# A nanobody against a Shewanella CheW-like domain

The surface that this nanobody covered on its target, a CheW-like domain-containing protein from Shewanella, consisted mostly of strands. They presented valine and isoleucine side chains alongside several acidic ones. All structures and outcomes here were computed, with none measured experimentally.

Target sequence: MIKSMLTKVINLEPRYLGLISVDMDLDAERIIIMDRISGSILNNTLRPQSGISKTIVSKNYTTLNNIIVGIVDDNMTYNCKFIDGIQAELVDANTVDISQ

Starting nanobody: QVQLQESGGGLVQAGGSLRLSCAASGGNLNLYSMGWFRQAPGKEREFVAASGRNPRNTYYADSVRGRFTISRDNAKNTVYLEMNSLKPEDTAVYYCAALKLITFDIYNPGKYDFWGQGTQVTVSS

The predicted pose of the binder on its target:
């Protein structure tokens, strides 16, 4: 997300978004989050130092079970694992903690 | 935060059946993975069954597979454990637990943030 949108207008009304928070397996090196209907990649990033991946998505995912969450091992020592049918948590963009 | 209350425990003869219920308040269960754990006297709490946030994702300990069924009713904000073909070895306090973070380590009681008070299941010979 680009930083410049935060400096243009201070929006005093809630801005609702979806949050996907994943406690990644210790051996997982990458997280992949997809829209299960379109196949669009919503996140594809390396494991954060904390091991907890946080992804912001459209609020539309907070009322639908349309997210696939996957963990992969870039050295391919272990098979990937995926969970289907995930619904995002509704959050307020002004207050959500996205630290990783 | 979510609060969990188990019910449905009791005394049953071997070969019998029980259904445990776990009612949730203060949170919407469709945002949680739900687990059942049990603890017999002198033993560590052990995994029994879990339901991922997608109800199609169910997980069972080998010792209960084929005998126990986890299910959930998100409209009633309740998760169930149907226990059939009960054995004396199933005697334990059964705990319901909830986990908000998405995890692939659903068997680990250390991952669960919210716990019920437990319900006693006793299976007599």
């Amino acid at each position: 997300m680009i930083k410049s949108m935060l400096t243009k207008v201070i929006n005093l009304e809630p801005r609702y978004l979806g949050l996907i928070s994943v406690d990644m397996d210790l051996d997982a090196e990458r997280i992949i989050i997809m829209d299960r209907i379109s196949g669009s990649i919503l996140n594809n990033t390396l494991r954060p130092q904390s091991g907890i991946s946080k992804t912001i998505v459209s609020k539309n995912y907070t009322t639908l079970n349309n997210i696939i969450v996957g963990i992969v091992d870039d050295n391919m020592t272990y098979n990937c694992k995926f969970i289907d049918g995930i619904q995002a948590e509704l959050v307020d963009a002004n207050t959500v903690d996205i630290s990783q | 935060q979510v609060q969990l209350q188990e019910s449905g425990g009791g005394l049953v003869q071997a070969g019998g059946s029980l259904r445990l219920s776990c009612a949730a308040s203060g949170g919407n269960l469709n945002l949680y993975s739900m687990g059942w754990f049990r603890q017999a006297p002198g033993k560590e709490r052990e995994f029994v069954a879990a339901s991922g946030r997608n109800p199609r994702n169910t997980y069972y300990a080998d010792s209960v597979r084929g005998r126990f069924t986890i299910s959930r009713d998100n409209a009633k904000n309740t998760v169930y454990l149907e226990m059939n073909s009960l054995k004396p070895e199933d005697t334990a306090v059964y705990y319901c637990a909830a986990l908000k973070l998405i995890t692939f380590d659903i068997y680990n009681p250390g991952k669960y943030d919210f716990w019920g008070q437990g319900t006693q299941v006793t299976v007599s010979s």

Numbering runs sequentially along each chain and follows no antibody scheme. At the start, the binder's CDR3 loop paired with the target backbone at Ser21 and Asp23, while CDR2 lay against target Asp84 to Gln87. A script chose the substitutions, all in the binder, and each variant was built on and compared with the reference, the best design up to that point.

## CDR3 and the hydrophobic patch

F104H replaced a phenylalanine that rested on target Val69, Gly70, Ile71, Lys81, Phe82 and Ile83. The variant ranked far lower. No reliable binding position emerged, probably because the polar imidazole suited this largely hydrophobic patch poorly.

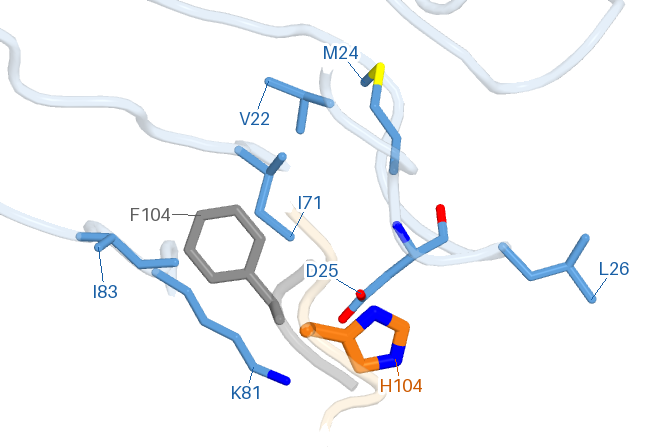
F104H overlaid on the reference pose near target Val22, Ile71 and Ile83, with the old side chain gray, the new one orange and target residues blue. Dashes in these pictures mark polar contacts in a single prediction; the description keeps to bonds found in a majority of the models.

R53Y+N57D+F104M changed the same ring, an arginine touching target Ile86 and bonding to the Gln87 backbone, and an asparagine grazing Ile83 and Asp84. Predicted binding was much weaker. Binder Tyr53 kept Ile86 but lost the hydrogen bond, Asp57 stayed marginal, and Met104 missed target Gly70. Either loss may have mattered.

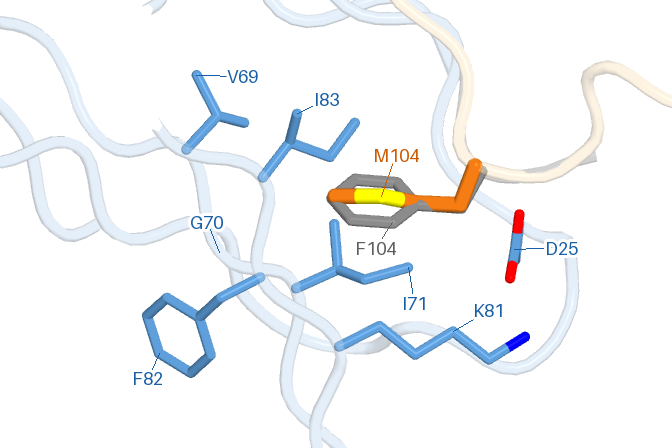
F104M among target Val69, Gly70, Ile71 and Phe82.

In L99I+T103P+D105G+G110A, the old threonine had brushed target Asp23 and Ile83, the aspartate had brushed Asp25, and the others lacked steady contacts. The set was predicted to destabilize the complex greatly. Binder Phe104 gained target Val22 and a backbone bond to Asp23, while binder Asn54 lost its bond to target Asp84. These contacts did not explain so large a drop.

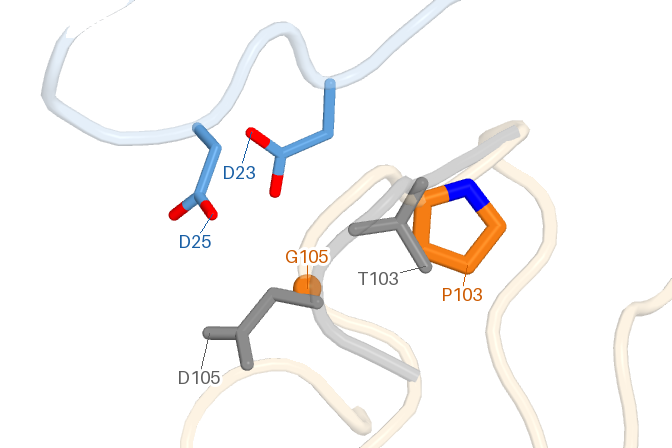
T103P+D105G beside target Asp23 and Asp25.

## CDR2 and the paired strand

G52R+R53K+I102V altered a glycine without steady contacts, the arginine at target Ile86 and Gln87, and the isoleucine that paired with Ser21 and Asp23 and touched Val22 and Ile86. This variant ranked higher and became the reference. Binder Arg52 reached target Ile83, Lys53 kept only the Gln87 bond, and Val102 preserved its predecessor's contacts. Binder Asn54 shifted to target Asn65, leaving the Asp84 bond to binder Asn57. Added packing may have helped, though no substitution was isolated.

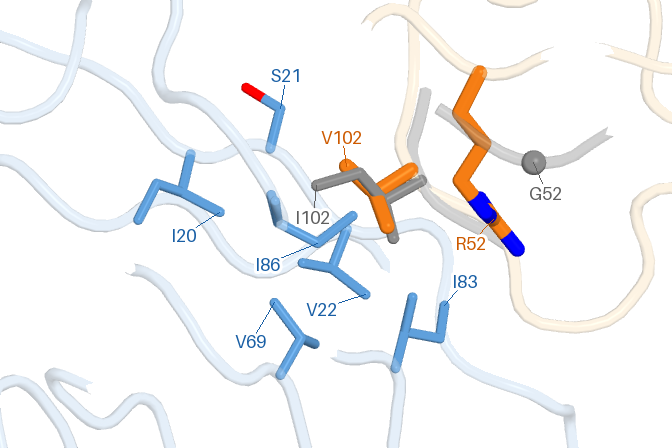
G52R+I102V with target Ser21, Val22, Ile83 and Ile86.

N57L+T58L+K100R+L101I replaced that Asp84-bonded asparagine, a noncontacting threonine, a lysine paired with target Glu89, and a leucine against Ser21, Asp23 and Ile52. The combination was predicted to boost binding and was carried forward. Binder Leu57 met target Gly85, Leu58 stayed clear, and Arg100 and Ile101 inherited the old partners. Binder Phe104 added target Val22, while Lys53 lost its Gln87 bond. Better nonpolar packing plausibly outweighed the lost hydrogen bonds.

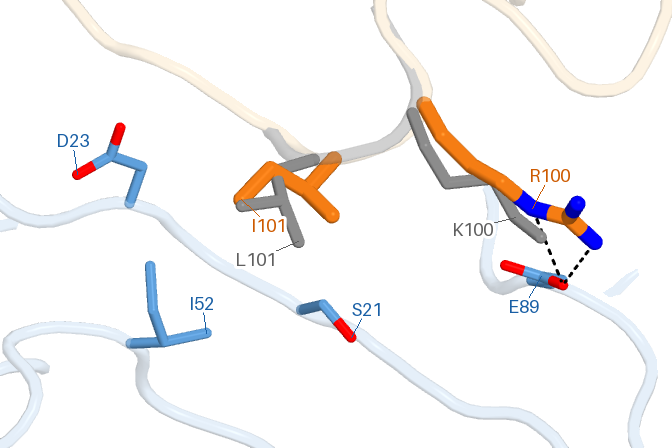
K100R+L101I with target Ser21, Asp23, Ile52 and Glu89.

K53R+I101L+K111D changed a lysine skimming target Gln87 and Glu89, the isoleucine on Ser21, Asp23 and Ile52, and a lysine salt-bridged to Asp23. It ranked far lower. Binder Arg53 remained peripheral, Leu101 kept the same partners and Leu31 met target Glu89, but the salt bridge and the ring's contact with target Val22 disappeared. Reversing a charge near an acidic residue was a likely contributor.

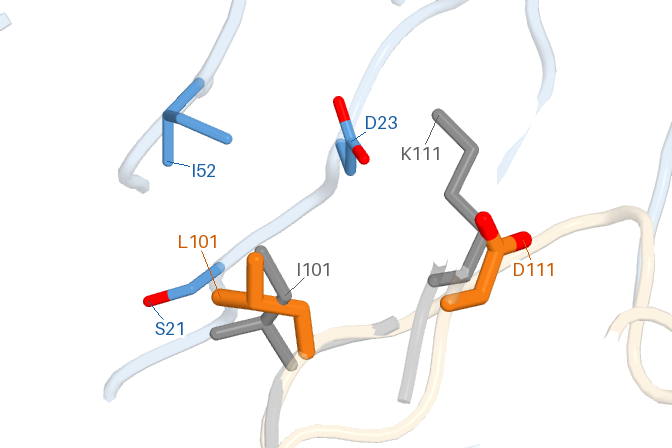
I101L+K111D near target Ser21, Asp23 and Ile52.

R52K+N54A+R100K+I101L replaced that isoleucine again, the arginines at target Ile83 and Glu89, and an asparagine engaging Asn65 and the Gly85 backbone. Predicted binding fell sharply. Binder Lys100 and Leu101 maintained their contacts, but Lys52 and Ala54 scarcely reached the target, and Phe104 lost target Val22. A looser CDR2 could account for part of the decline.

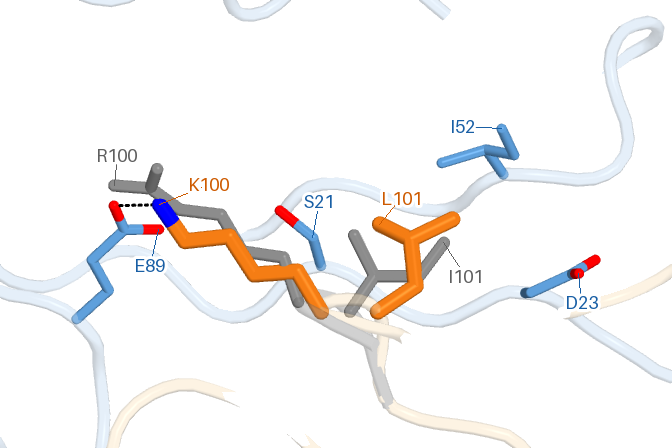
R100K+I101L facing target Ser21, Asp23, Ile52 and Glu89.

## The center of CDR3 and its flanks

L57I+Y59F+R100N+F104M involved the leucine on target Gly85, a tyrosine grazing Ile83, the arginine at Glu89 and the ring on the hydrophobic patch. It was predicted to diminish binding greatly. Binder Ile57 held target Gly85, Phe59 and Asn100 made no steady contact, and Met104 missed target Val22 and Gly70. Binder Arg52 moved from target Ile83 to Ile86, and Asn54 lost its backbone bond. Several losses probably added up.

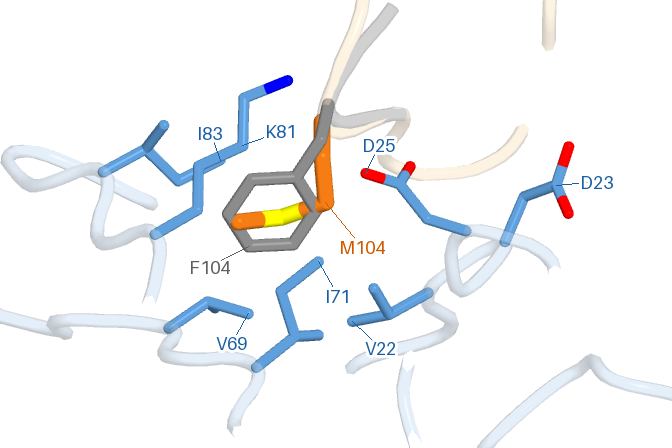
F104M near target Val22, Val69, Ile71 and Ile83.

F104M alone exchanged the ring spanning target Val22, Val69 to Ile71 and Lys81 to Ile83. The variant ranked lower. Methionine retained most of the patch but again missed Val22 and Gly70, suggesting that a flexible chain covered it less well than a flat ring.

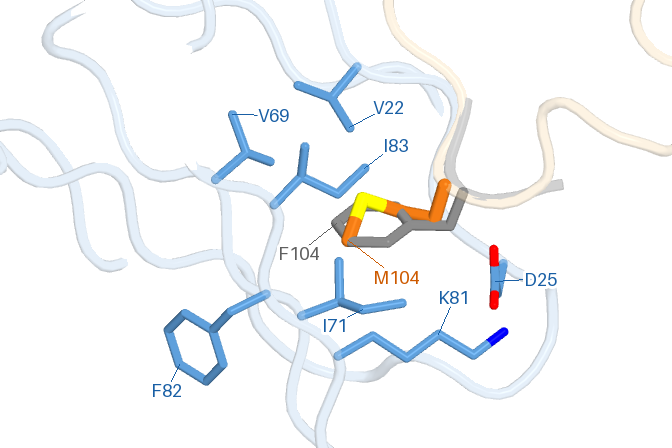
F104M with target Val22, Ile71, Lys81 and Phe82.

R52K+F104I+K111R changed that ring along with the binder's partners for target Ile83 and Asp23. It ranked far below the reference. The complex could not be modelled with confidence, so contacts offered no explanation, although branched isoleucine may have fitted the patch poorly.

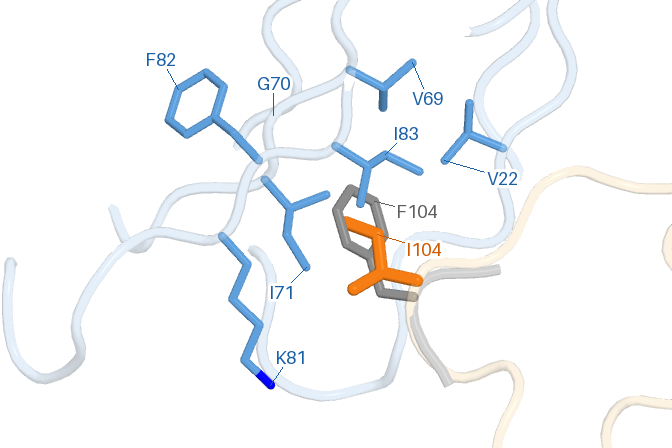
F104I with target Val22, Val69, Gly70 and Ile71.

V102P replaced the valine that touched target Val22 and Ile86 and formed backbone hydrogen bonds with Ser21 and Asp23. Predicted binding was far weaker. Proline kept only the Asp23 bond, although binder Ile101 gained target Val22, and binder Thr103 and Phe104 bonded to target Asp25. Proline has no backbone amide hydrogen to donate, which probably disrupted the strand pairing.

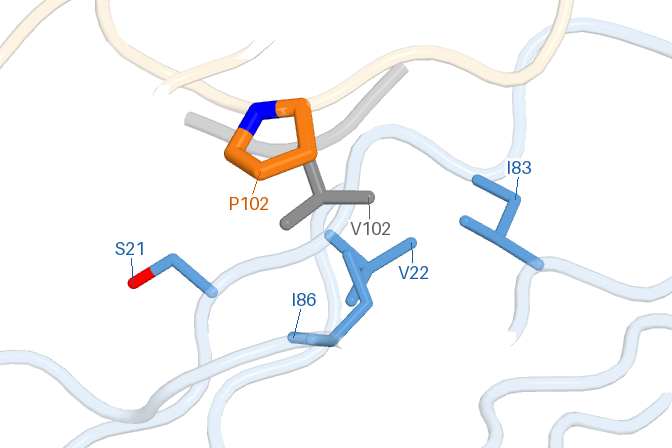
V102P beside target Ser21, Val22, Ile83 and Ile86.

L57I+I101V+F104L altered the leucine on target Gly85, the isoleucine on Ser21, Asp23 and Ile52, and the ring. A large destabilization was predicted. Binder Ile57 kept Gly85, but Val101 reached only Ser21, and Leu104 lost target Val22, Val69 and Gly70. Binder Arg52 again slid to target Ile86, and Asn54 lost its bond. The smaller CDR3 side chains likely left the surface underpacked.

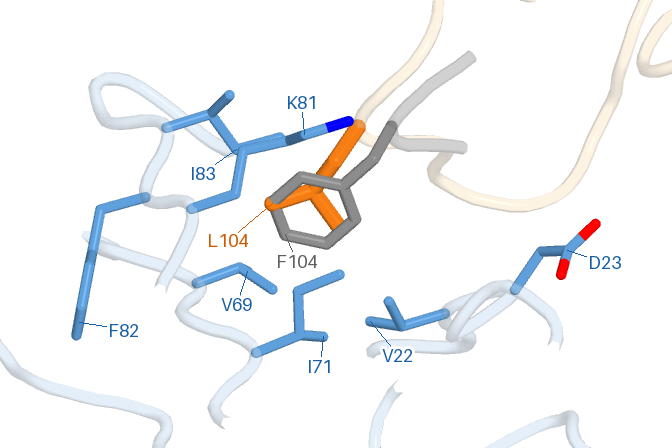
F104L among target Val22, Val69, Ile71 and Ile83.

R100K+T103S+F104L combined the same ring replacement with changes to the arginine at target Glu89 and the threonine brushing Asp23 and Ile83. It ranked lower. Binder Lys100 kept the salt bridge, Ser103 stayed marginal, and Leu104 shed the same contacts as before. Binder Val102 also lost target Ile86, and binder Asp105 approached target Asp25, so both reduced packing and repulsion may have contributed.

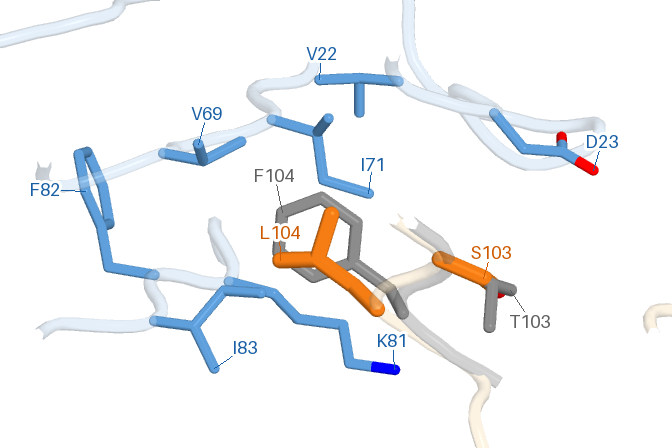
T103S+F104L near target Asp23, Ile71 and Ile83.

## Around target Ile83 to Glu89

K53R+L57N+L99I+V102I changed the lysine near target Gln87 and Glu89, the leucine on Gly85, a noncontacting leucine and the strand-pairing valine. Predicted binding was essentially unchanged, and the reference stayed. Binder Arg53 and Asn57 bonded to the target backbone at Gln87 and Asp84, Ile99 stayed clear, Ile102 preserved the pairing, and Ile101 added target Val22. The gains may have balanced the lost Gly85 contact.

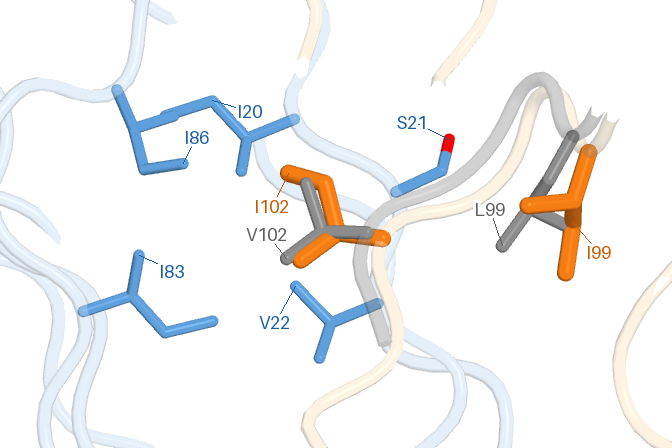
L99I+V102I with target Ser21, Val22 and Ile86.

R52G+K53W+I101L+V102I replaced the arginine on target Ile83, the same peripheral lysine, and the residues lying along Ser21 to Asp23. The variant ranked far lower. Binder Leu101 and Ile102 kept their partners, but Gly52 lost Ile83 and Trp53 only grazed it. Contacts from binder Asn54 to target Asn65 and from Phe104 to Val22 also went, pointing to thinner packing in both loops.

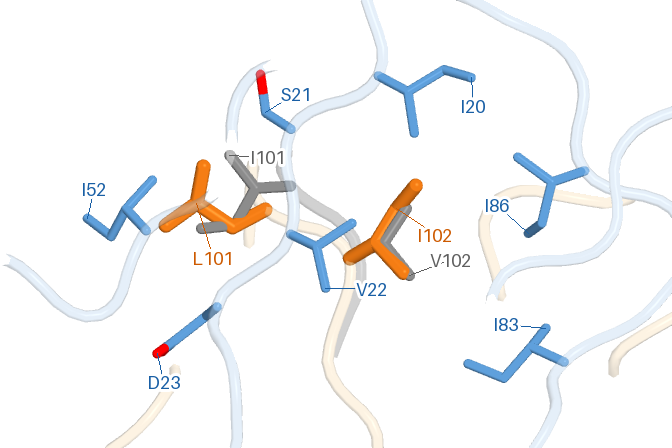
I101L+V102I along target Ser21, Val22, Asp23 and Ile52.

Y32Q replaced a CDR1 tyrosine that had no lasting target contact. It was predicted to stabilize the complex and entered the reference. Binder Gln32 bonded to the target Gln87 backbone, while binder Asn28 and Asn30 engaged target Glu89, which lost its salt bridge to Arg100. The slimmer polar side chain apparently let CDR1 join the interface.

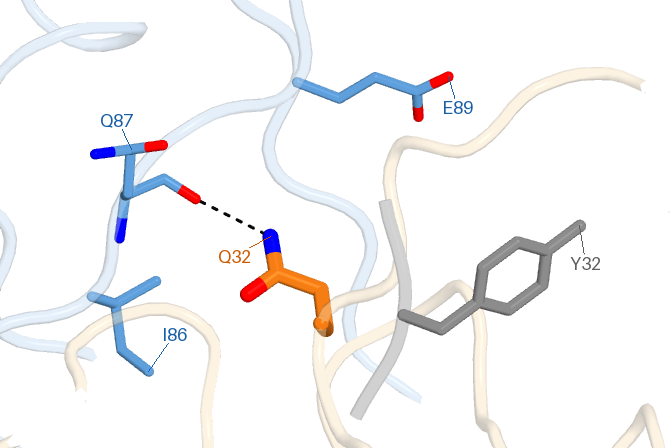
Y32Q beside target Ile86, Gln87 and Glu89.

R52K+L57V+T103D+F104W changed the arginine on target Ile83, a leucine now only skimming Ile83 to Gly85, the threonine near Asp23 and Ile83, and the ring. Predicted binding was much weaker. Binder Lys52 kept Ile83, Val57 lost contact, and Trp104 covered the patch except for target Phe82. Binder Asp103 sat against target Asp23 and near Asp25, making repulsion a plausible but unisolated cause.

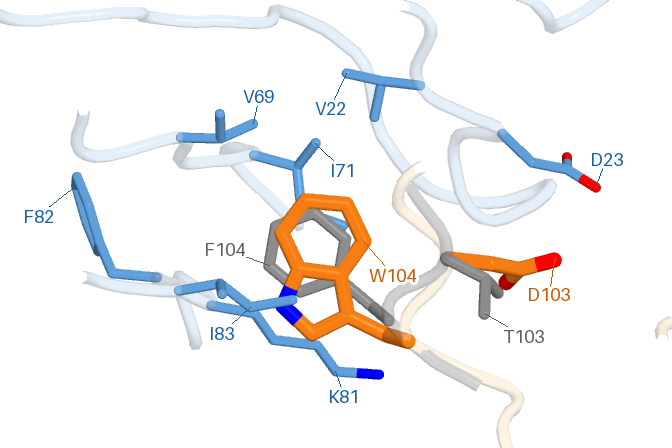
T103D+F104W with target Asp23, Val69, Ile71 and Phe82.

## The whole interface

The best design carried Y32Q+G52R+R53K+N57L+T58L+K100R+L101I+I102V. It ranked far higher than the start, and its interface was predicted with confidence.

Final nanobody: QVQLQESGGGLVQAGGSLRLSCAASGGNLNLQSMGWFRQAPGKEREFVAASRKNPRLLYYADSVRGRFTISRDNAKNTVYLEMNSLKPEDTAVYYCAALRIVTFDIYNPGKYDFWGQGTQVTVSS

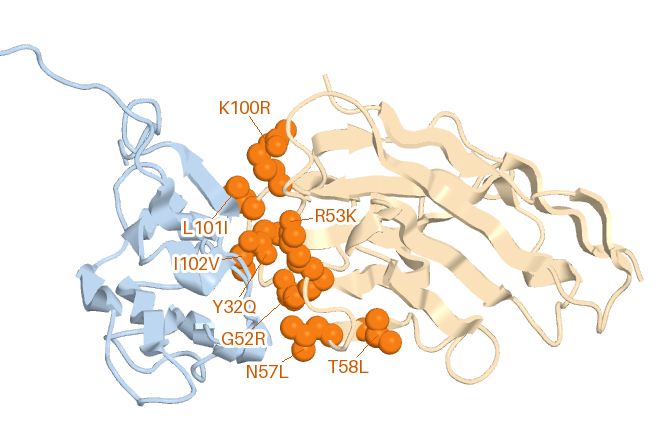
The final complex, with the target pale blue, the binder pale orange and side chains differing from the start as orange spheres.

The predictions favored a CDR3 anchored by Phe104 on the target's hydrophobic patch. Histidine and methionine each ranked lower alone, as did every combination containing leucine, isoleucine or tryptophan there. Binder position 102 suited valine or isoleucine, with a backbone free to pair with target Ser21 and Asp23. The best design flanked this pairing with Ile101 against target Ile52 and Lys111 bridging to target Asp23.

Around that core, the predictions favored binder Gln32 bonding to the target Gln87 backbone, and a CDR2 with Arg52 on target Ile83 and Asn54 at target Asn65 and Gly85, though the CDR2 evidence came only from combined substitutions. The Glu89 salt bridge appeared dispensable once CDR1 engaged that residue. The changes to avoid were replacing Phe104, putting proline at 102 and, less certainly, trimming positions 52, 54 or 101 or placing acidic side chains at 103 or 111, near the target's aspartates.